# Fitting an antibody to a peptidase U32 C-terminal domain

This site mixes aromatic and aliphatic side chains with arginines, amides and exposed backbone. A binder has to cover the oily groups while compensating any polar group it takes out of water. The target is a peptidase family U32 C-terminal domain-containing protein from Bacillales, and the binder is an antibody Fv.

Target sequence: MFGIHGKKTTFDFAGLVLHYDEKKQIVTLQQRNFFKQGDEVEFFGPEIENFTCKIETIWDEKGNELDAARHPLQIVKFKLDQKVYPSNMMRKGK

Starting design: VH: EVQLVESGGGLIQPGGSLRLSCAASGFTFSSNDMSWVRQAPGKGLEWVSVIITDWYRKYADSVKGRFTISRDNSKNTLYLQMNSLRAEDTAVYYCARLDSLARYYWGQGTLVTVSS VL: DIQMTQSPSSVSASVGDRVTITCRASQGIYDNLAWYQQKPGKAPKLLIYAASSLQSGVPSRFSGSGSGTDFTLTISSLQPEDFATYYCQQLQNMVRMTFGPGTKVDIK

Predicted complex (target, then binder):
Amino acid sequence: MFGIHGKKTTFDFAGLVLHYDEKKQIVTLQQRNFFKQGDEVEFFGPEIENFTCKIETIWDEKGNELDAARHPLQIVKFKLDQKVYPSNMMRKGK
Amino acid sequence: EVQLVESGGGLIQPGGSLRLSCAASGFTFSSNDMSWVRQAPGKGLEWVSVIITDWYRKYADSVKGRFTISRDNSKNTLYLQMNSLRAEDTAVYYCARLDSLARYYWGQGTLVTVSS
Amino acid sequence: DIQMTQSPSSVSASVGDRVTITCRASQGIYDNLAWYQQKPGKAPKLLIYAASSLQSGVPSRFSGSGSGTDFTLTISSLQPEDFATYYCQQLQNMVRMTFGPGTKVDIK
């Protein structure tokens, strides 16, 4: 998926990092576009180099499992093995 | 309680520049996505630009390269720098705030007229 | 990009009439849709969010329904202050605001 650098399709901005629990390796993200378990995504923004990952299990704020971050501005959590910072951003390919 | 007050509109010749301001109050400005939306006389609503945090900005193709969105969180103010203005940029310009429940709140708008 | 259409483009109606306005998205957006009312010289005013949730201070004669691609705004009994233009907006992708072209409700 990294091979899309040729600009054929744009990535959709999908979420804003609110918090990262370094000990548990859990990101808290606020949704800006639909995304689901299994999506390939890219994290970017200040103080990190861009990286890609595949979204695994998603939880809501109460710990319930979700198949997708479907609602505008929904706050969700998922496992992320690389550190990110508040105001870092997530995008996905169309 | 939420207030958005746009200013800086006026009459300008083609090729000119204007800077619009949107003064915000009644909410935590720095944590909200802010947008500019315009409406030409008698026409529908057209998205112009968004700023998400201080780091992400996006523009409509019709204004890309000519308009710059910015914010000053210490002054609770959103800006739109408009350069190389054209007649088709004539519109009422609204700022819009996205709240935590994904609802947009609008200012009253400021009129920009681009005419010889 | 998600494109929004509305029908009718205009409608003439009398006070007391039931008015129905439809909005269609070019792809599924779940219930991620808002409705606005706009009067001449005024900013858009939020009526309905999340397809069917009534904004605080909006009269109960306004209601929204639908999901997926097809949505409806209903005014159960039109009042004199309801003559305005109505816009829908998708919130599936919130990076850009995408609006329907509007439906003008005029007095008959």
């Amino acid at each position: 998926m990294f091979g899309i650098h040729g600009k054929k399709t744009t990535f959709d901005f999908a979420g804003l990092v609110l918090h990262y629990d370094e000990k548990k390796q859990i990101v808290t993200l606020q949704q800006r576009n639909f995304f689901k378990q299994g999506d390939e995504v890219e994290f970017f923004g200040p103080e990190i180099e861009n990286f890609t990952c595949k979204i695994e299990t998603i939880w809501d704020e109460k710990g319930n499992e979700l198949d997708a971050a479907r609602h505008p501005l929904q706050i969700v959590k998922f496992k992320l093995d690389q550190k990110v910072y508040p105001s870092n951003m997530m995008r996905k390919g169309k | 309680e939420v207030q958005l007050v746009e200013s800086g509109g006026g009459l300008i010749q083609p090729g000119g520049s204007l800077r619009l301001s949107c003064a915000a109050s009644g909410f935590t400005f720095s944590s909200n996505d802010m947008s500019w939306v315009r409406q030409a006389p008698g026409k529908g609503l057209e998205w112009v630009s968004v700023i998400i945090t201080d780091w992400y900005r996006k523009y409509a193709d019709s204004v890309k390269g000519r308009f710059t969105i910015s914010r000053d969180n210490s002054k609770n103010t959103l800006y739109l720098q408009m350069n190389s203005l054209r007649a088709e940029d004539t519109a009422v310009y609204y700022c819009a705030r996205l709240d935590s429940l994904a609802r947009y709140y609008w200012g009253q708008g400021t009129l920009v007229t681009v005419s010889s | 990009d998600i494109q929004m259409t509305q029908s009718p483009s205009s409608v003439s109606a009398s006070v007391g009439d039931r008015v129905t306005i439809t909005c269609r998205a070019s792809q599924g957006i779940y219930d991620n849709l808002a409705w606005y009312q706009q009067k001449p010289g005024k900013a858009p005013k939020l009526l309905i969010y999340a397809a069917s949730s009534l904004q605080s201070g909006v009269p109960s004669r306004f209601s929204g329904s639908g999901s997926g691609t097809d949505f409806t705004l209903t005014i159960s009994s039109l009042q004199p202050e309801d003559f305005a233009t109505y816009y829908c907006q998708q919130l599936q992708n919130m990076v850009r605001m995408t609006f329907g072209p509007g439906t003008k409700v005029d007095i008959k």

All structures and outcomes here are computed predictions, and none has been checked by experiment. Binder residues carry HC (heavy chain) or LC (light chain), and all others belong to the target. Numbering is sequential along each chain.

## Variant 1

Characterise the effect of valine in place of HC Thr53 and asparagine in place of HC Asp54.

Favourable: predicted binding improves, and this becomes the current lead. The aspartate has no lasting contact, whereas HC Asn54 rests against Leu16 and Ser87 and hydrogen-bonds to the Ser87 backbone. The valine only grazes Leu16, where threonine sits snugly. LC Gln92 also gains a backbone hydrogen bond with Phe34. The new amide plausibly helps, though neither change is tested alone.

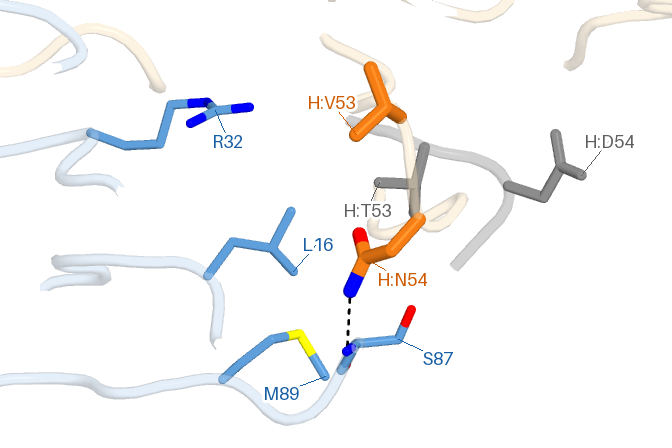
HC Val53 and HC Asn54 near Leu16, Arg32, Ser87 and Met89, with old side chains overlaid in gray, new ones orange and target residues blue. Only one of the repeated predictions is pictured each time, with dashes for its possible hydrogen bonds; a bond that most other predictions lack is treated as absent in the text.

## Variant 2

With threonine in place of HC Val53 and tyrosine in place of LC Asn32, does the antibody bind more tightly than the current lead?

No; modelled binding is far weaker. The tyrosine lies along Arg70, His71 and Pro72, exchanging asparagine's hydrogen bond to the Arg70 backbone for one to His71. HC Asn54 also loses hold of Leu16 and Ser87, so either loop could be responsible.

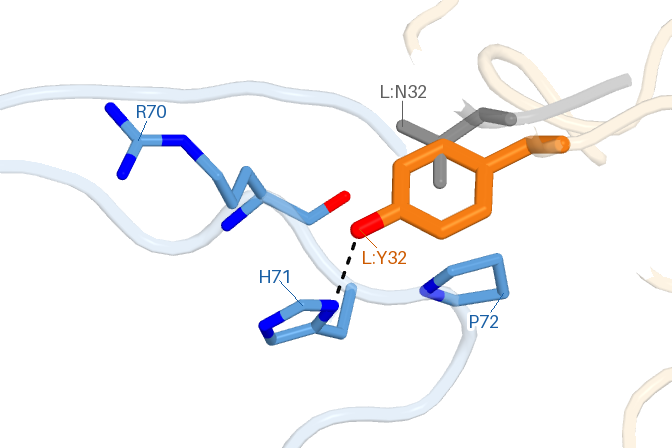
Tyrosine in place of LC Asn32, beside Arg70, His71 and Pro72.

## Variant 3

Valine in place of HC Tyr56 and asparagine in place of LC Gln92: good idea or bad idea?

Bad idea; predicted binding drops sharply. Valine still meets Phe13 and Met89 but falls short of Phe44. LC Asn92 keeps the backbone bond with Phe34 without nestling against it, and HC Asn54 disengages. The shorter side chains probably leave aromatic surface uncovered.

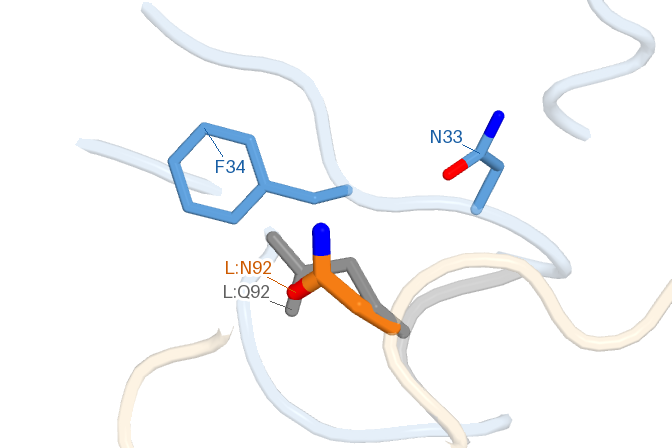
Asparagine in place of LC Gln92, beside Asn33 and Phe34.

## Variant 4

Is tyrosine in place of LC Asn93, with aspartate in place of LC Met94, a gain or a loss?

Seemingly a large loss, as modelled. Tyrosine retains contact with Asn33. Aspartate gives up methionine's contacts with Gln31, Arg32, Pro72 and Leu73, including the backbone bond with Arg32. It bonds instead to the Phe13 backbone and sits beside Asp12, where like charges probably repel.

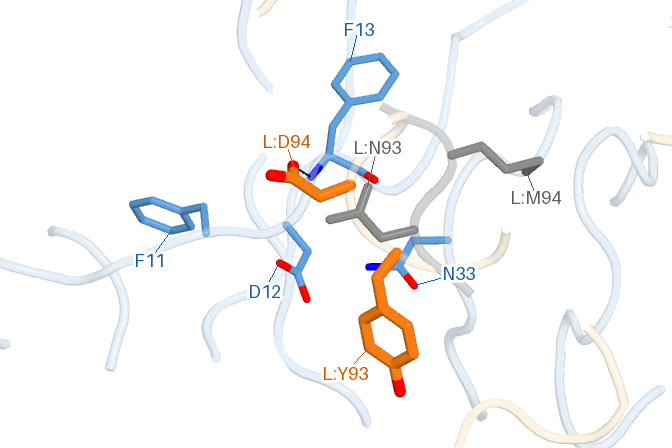
LC Tyr93 and LC Asp94, with the old side chains overlaid, near Asp12, Phe13 and Asn33.

## Variant 5

Would proline in place of HC Ala102 and serine in place of LC Asn93 strengthen the grip?

No, the predicted grip weakens. Alanine touches Pro72 and Leu73, but proline keeps only Pro72. Serine merely brushes Asn33, and LC Gln92 loses its bond with Phe34. Both loops appear to fit less closely.

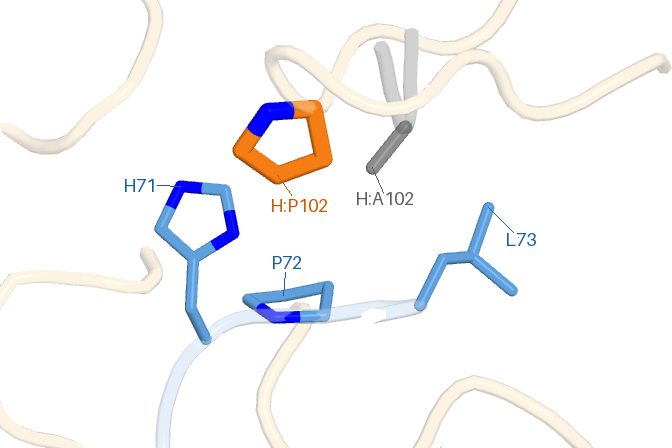
Proline in place of HC Ala102, near His71, Pro72 and Leu73.

## Variant 6

True or false: glycine in place of HC Trp55 and glutamate in place of HC Leu101 would boost affinity.

True, predicted affinity goes up, and both changes join the current lead. Neither position steadily touches the target before or after. HC Asp33 settles against Arg32 while HC Ile52 leaves Phe13, but the contacts do not clearly explain the gain.

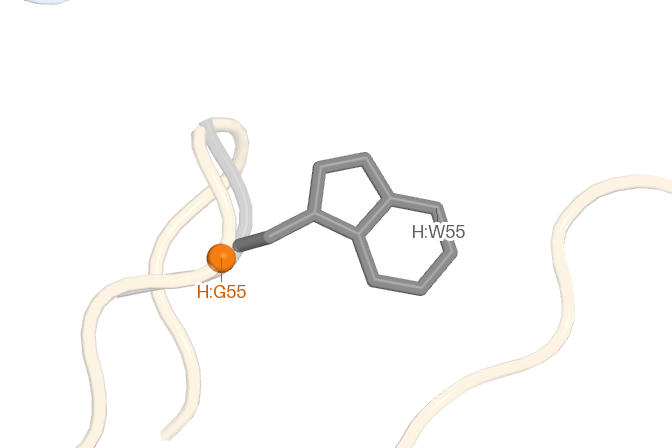
Glycine in place of HC Trp55, with no target residue near enough to draw.

## Variant 7

Characterise the effect of tryptophan in place of HC Asn54 and isoleucine in place of HC Asp99.

Unfavourable: computed binding suffers badly. Tryptophan spreads across Leu16, Val17, Ser87 and Met89 but lacks the bond to the Ser87 backbone, which bulk may not replace. Isoleucine, like aspartate, only skims Leu73, while HC Ala102 loses contact with that residue.

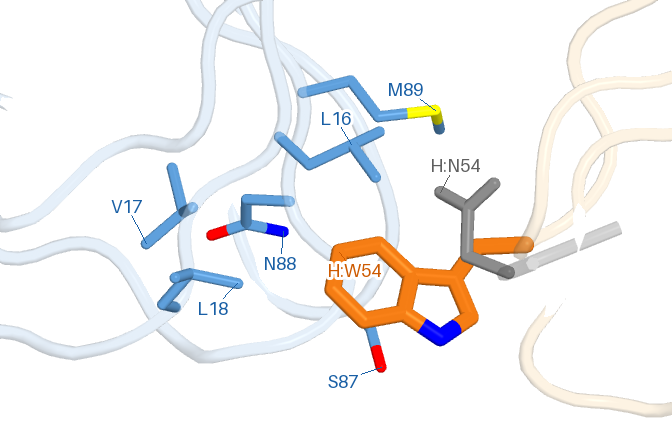
Tryptophan in place of HC Asn54, near Leu16, Val17, Ser87 and Met89.

## Variant 8

Does histidine in place of LC Asn32, with valine in place of LC Arg96, give tighter binding than the current lead?

No; predicted binding is weaker. Histidine preserves the Arg70 backbone bond and Pro72 contact, and LC position 96 has no steady contact either way. The cost may be indirect: LC Gln92 loses its Phe34 bond, and LC Asp1 approaches the like-charged Asp12, although it also pairs with Lys94.

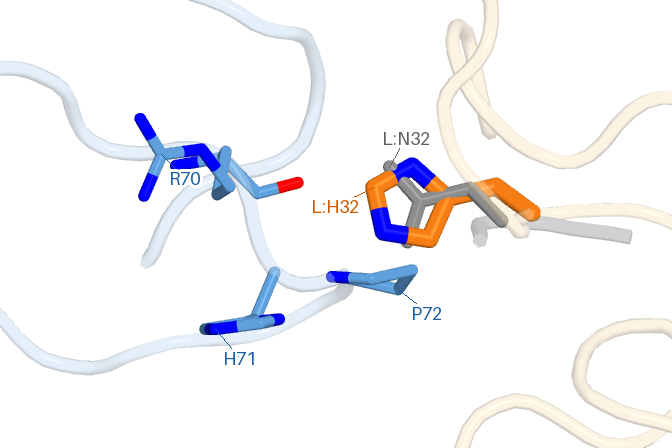
Histidine in place of LC Asn32, beside Arg70, His71 and Pro72.

## Variant 9

Arginine in place of LC Leu91 and leucine in place of LC Val95: good idea or bad idea?

Neither, really. Predicted binding holds about steady, and the current lead stays. LC position 91 hardly reaches Pro72 with either side chain, and leucine covers Phe13 and Arg32 as valine does. The LC Gln92 bond with Phe34 disappears here too, so losing it need not be costly.

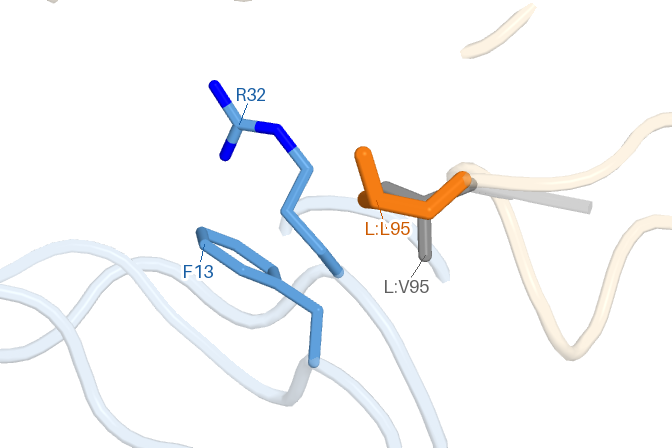
Leucine in place of LC Val95, beside Phe13 and Arg32.

## Variant 10

Would you judge serine in place of LC Tyr30, with tyrosine in place of LC Asn32, a gain or a loss?

A loss, by prediction. Serine removes the ring lying against Phe34 and Arg70. LC Tyr32 again trades the Arg70 backbone bond for one to His71, and its added contact apparently fails to compensate.

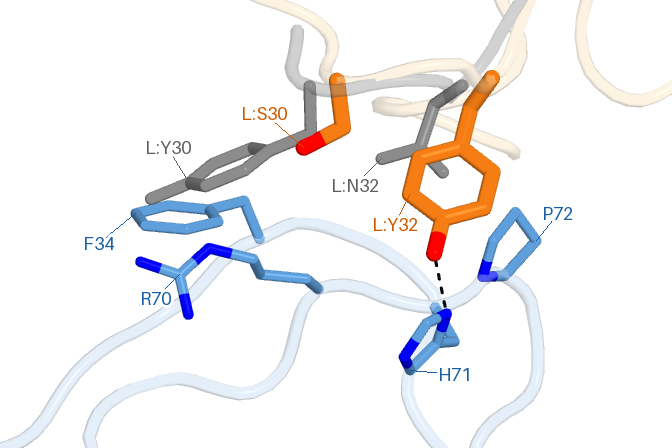
LC Ser30 and LC Tyr32 near Phe34, Arg70, His71 and Pro72.

## Variant 11

Would isoleucine in place of HC Asn54 and histidine in place of LC Asn93 strengthen the grip?

No, the modelled grip weakens greatly. Isoleucine touches Leu16, Ser87 and Met89, but its side chain cannot hydrogen-bond to the Ser87 backbone, a likely cost. Histidine keeps the Asn33 contact, though neighbouring LC Met94 slips off Gln31 and LC Val95 off Arg32.

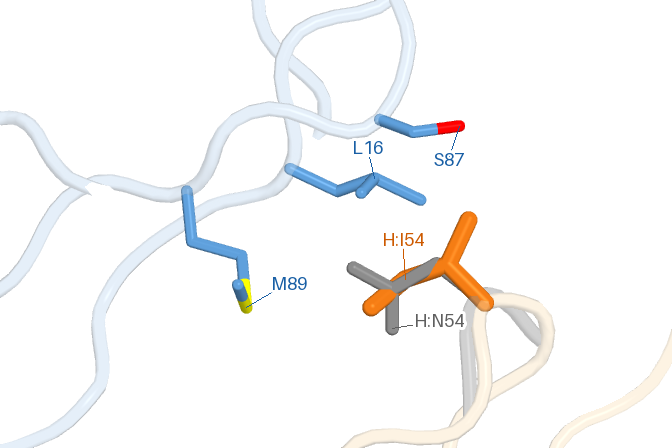
Isoleucine in place of HC Asn54, beside Leu16, Ser87 and Met89.

## Variant 12

True or false: aspartate in place of HC Tyr56 and serine in place of LC Leu91 would boost affinity.

False; expected affinity falls steeply. Aspartate keeps Met89 but loses Phe13 and Phe44, and a small charged group probably suits this oily patch poorly. Serine, like leucine, scarcely meets Pro72.

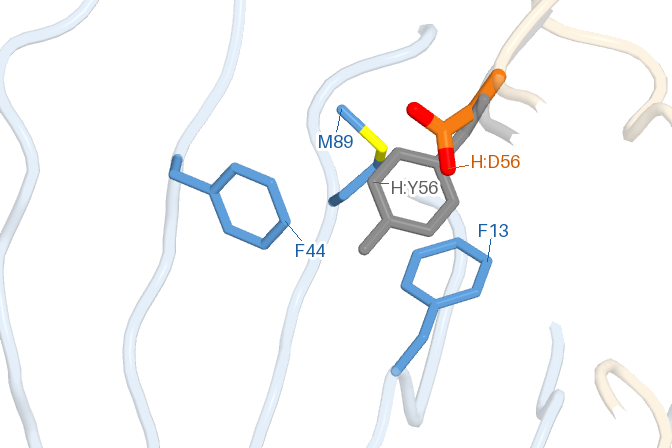
Aspartate in place of HC Tyr56, near Phe13, Phe44 and Met89.

## Variant 13

Characterise the effect of lysine in place of HC Tyr56 and aspartate in place of LC Asn93.

Unfavourable: predicted binding suffers heavily. Lysine also reaches only Met89. With valine, aspartate and lysine all faring poorly, the missing ring is a likelier explanation than any one charge. The aspartate may contribute, since it loosens from Asn33 and adjacent LC Gln92 releases Phe34.

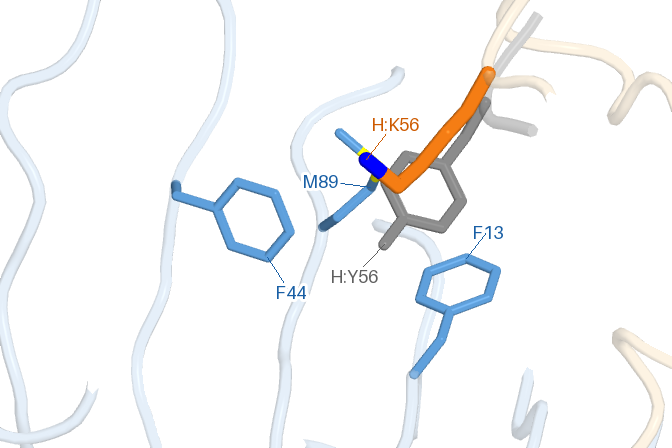
Lysine in place of HC Tyr56, near Phe13, Phe44 and Met89.

## Variant 14

With glutamate in place of HC Asn54 and glycine in place of LC Met94, is binding tighter than in the current lead?

No; computed binding is far weaker. Glutamate abandons Leu16 and Ser87. Glycine preserves the backbone bond with Arg32 but has no side chain to span Gln31, Arg32, Pro72 and Leu73. HC Ala102 and LC Asn32 also leave Pro72, suggesting that methionine helps seat its neighbours.

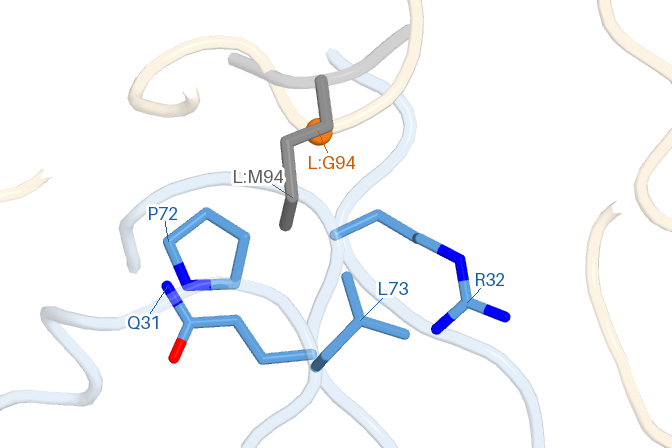
Glycine in place of LC Met94, near Gln31, Arg32, Pro72 and Leu73.

## Variant 15

Glutamate in place of HC Asp99 and proline in place of LC Asn93: good idea or bad idea?

Bad idea; modelled binding drops sharply. Direct contacts look unchanged, with glutamate skimming Leu73 and proline meeting Asn33. However, HC Ala102 loses Leu73 and LC Gln92 loses its Phe34 bond, which may reflect altered loop shapes.

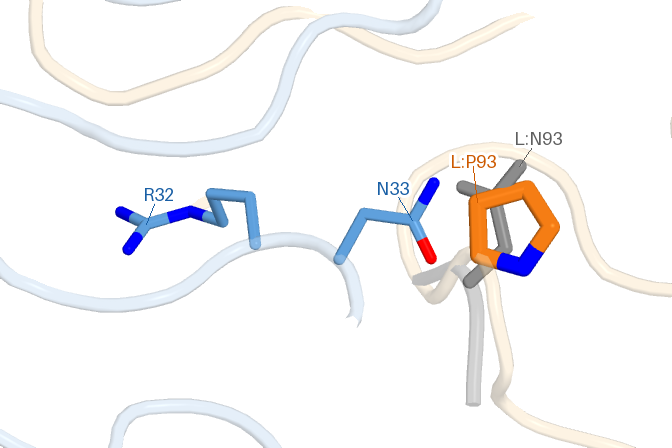
Proline in place of LC Asn93, beside Arg32 and Asn33.

## Variant 16

Is glutamine in place of HC Asp99, with tyrosine in place of LC Asn93, a gain or a loss?

Seemingly a large loss in predicted binding. Tyrosine adds Phe34 to the Asn33 contact, and its loop gains hydrogen bonds to Asn33, but LC Met94 leaves Gln31. Glutamine hardly touches Leu73. As with every replacement of HC Asp99, HC Ala102 comes off Leu73, hinting that the aspartate supports its own loop.

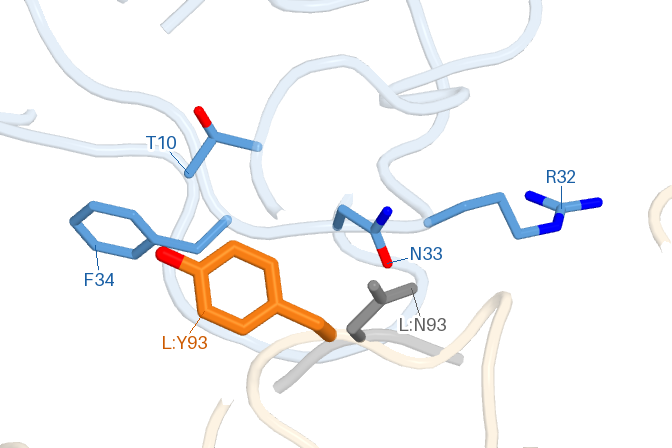
Tyrosine in place of LC Asn93, near Arg32, Asn33 and Phe34.

## Variant 17

Would threonine in place of HC Val53 and aspartate in place of HC Asn54 strengthen the grip?

No, restoring these starting residues greatly weakens the predicted grip. Threonine, like valine, only brushes Leu16 and Arg32. Aspartate still meets Leu16 and hydrogen-bonds to Ser87, but no longer to its backbone, and HC Tyr56 loses Phe44. An amide can donate to a backbone carbonyl while a carboxylate cannot, which may explain the difference.

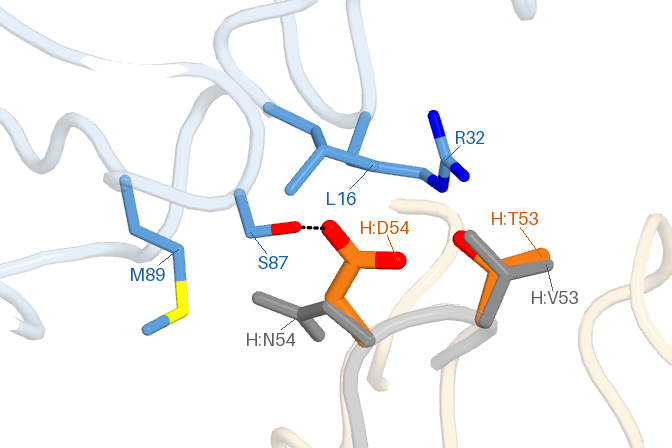
HC Thr53 and HC Asp54 near Leu16, Arg32, Ser87 and Met89.

## What the target wants

The best design is variant 6, predicted to bind far better than the start, with a confidently modelled interface. It carries forward HC Val53, HC Asn54, HC Gly55 and HC Glu101.

Final design: VH: EVQLVESGGGLIQPGGSLRLSCAASGFTFSSNDMSWVRQAPGKGLEWVSVIIVNGYRKYADSVKGRFTISRDNSKNTLYLQMNSLRAEDTAVYYCARLDSEARYYWGQGTLVTVSS VL: DIQMTQSPSSVSASVGDRVTITCRASQGIYDNLAWYQQKPGKAPKLLIYAASSLQSGVPSRFSGSGSGTDFTLTISSLQPEDFATYYCQQLQNMVRMTFGPGTKVDIK

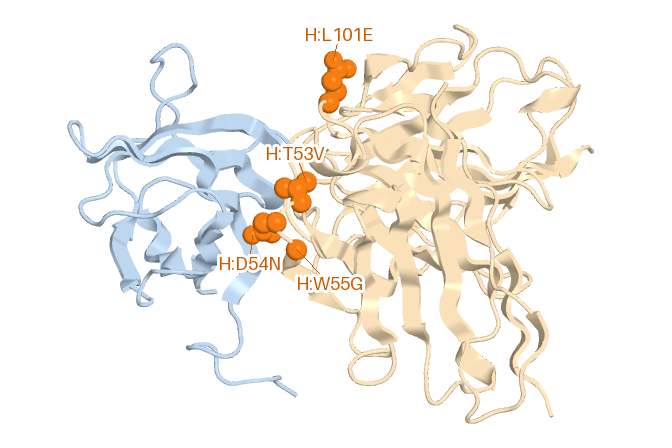
The final complex, with the target pale blue, the binder pale orange and side chains that differ from the start as orange spheres.

On the heavy chain, the predictions favour an aromatic ring at HC position 56 over Phe13, Phe44 and Met89, and a compact amide at HC position 54 for the Ser87 backbone. Small HC Ala102 fits against Pro72 and Leu73. HC Leu98 also covers Leu73 and HC Asp33 forms a salt bridge with Arg32, though neither is varied.

On the light chain, they favour long, nonpolar LC Met94 reaching from Arg32 to Leu73, and the LC Tyr30 ring against Phe34 and Arg70. Small amides suit LC positions 32 and 93, at the Arg70 backbone and Asn33 respectively. LC Gln92 lies against Phe34, and an aliphatic side chain at LC position 95 covers Phe13 and Arg32.

The predictions discourage removing the HC Tyr56 ring, shortening LC Met94, putting rings at LC position 32, and replacing HC Asn54, HC Asp99 or LC Asn93. Because the changes come in pairs, each preference is an inference, firmest where different variants agree.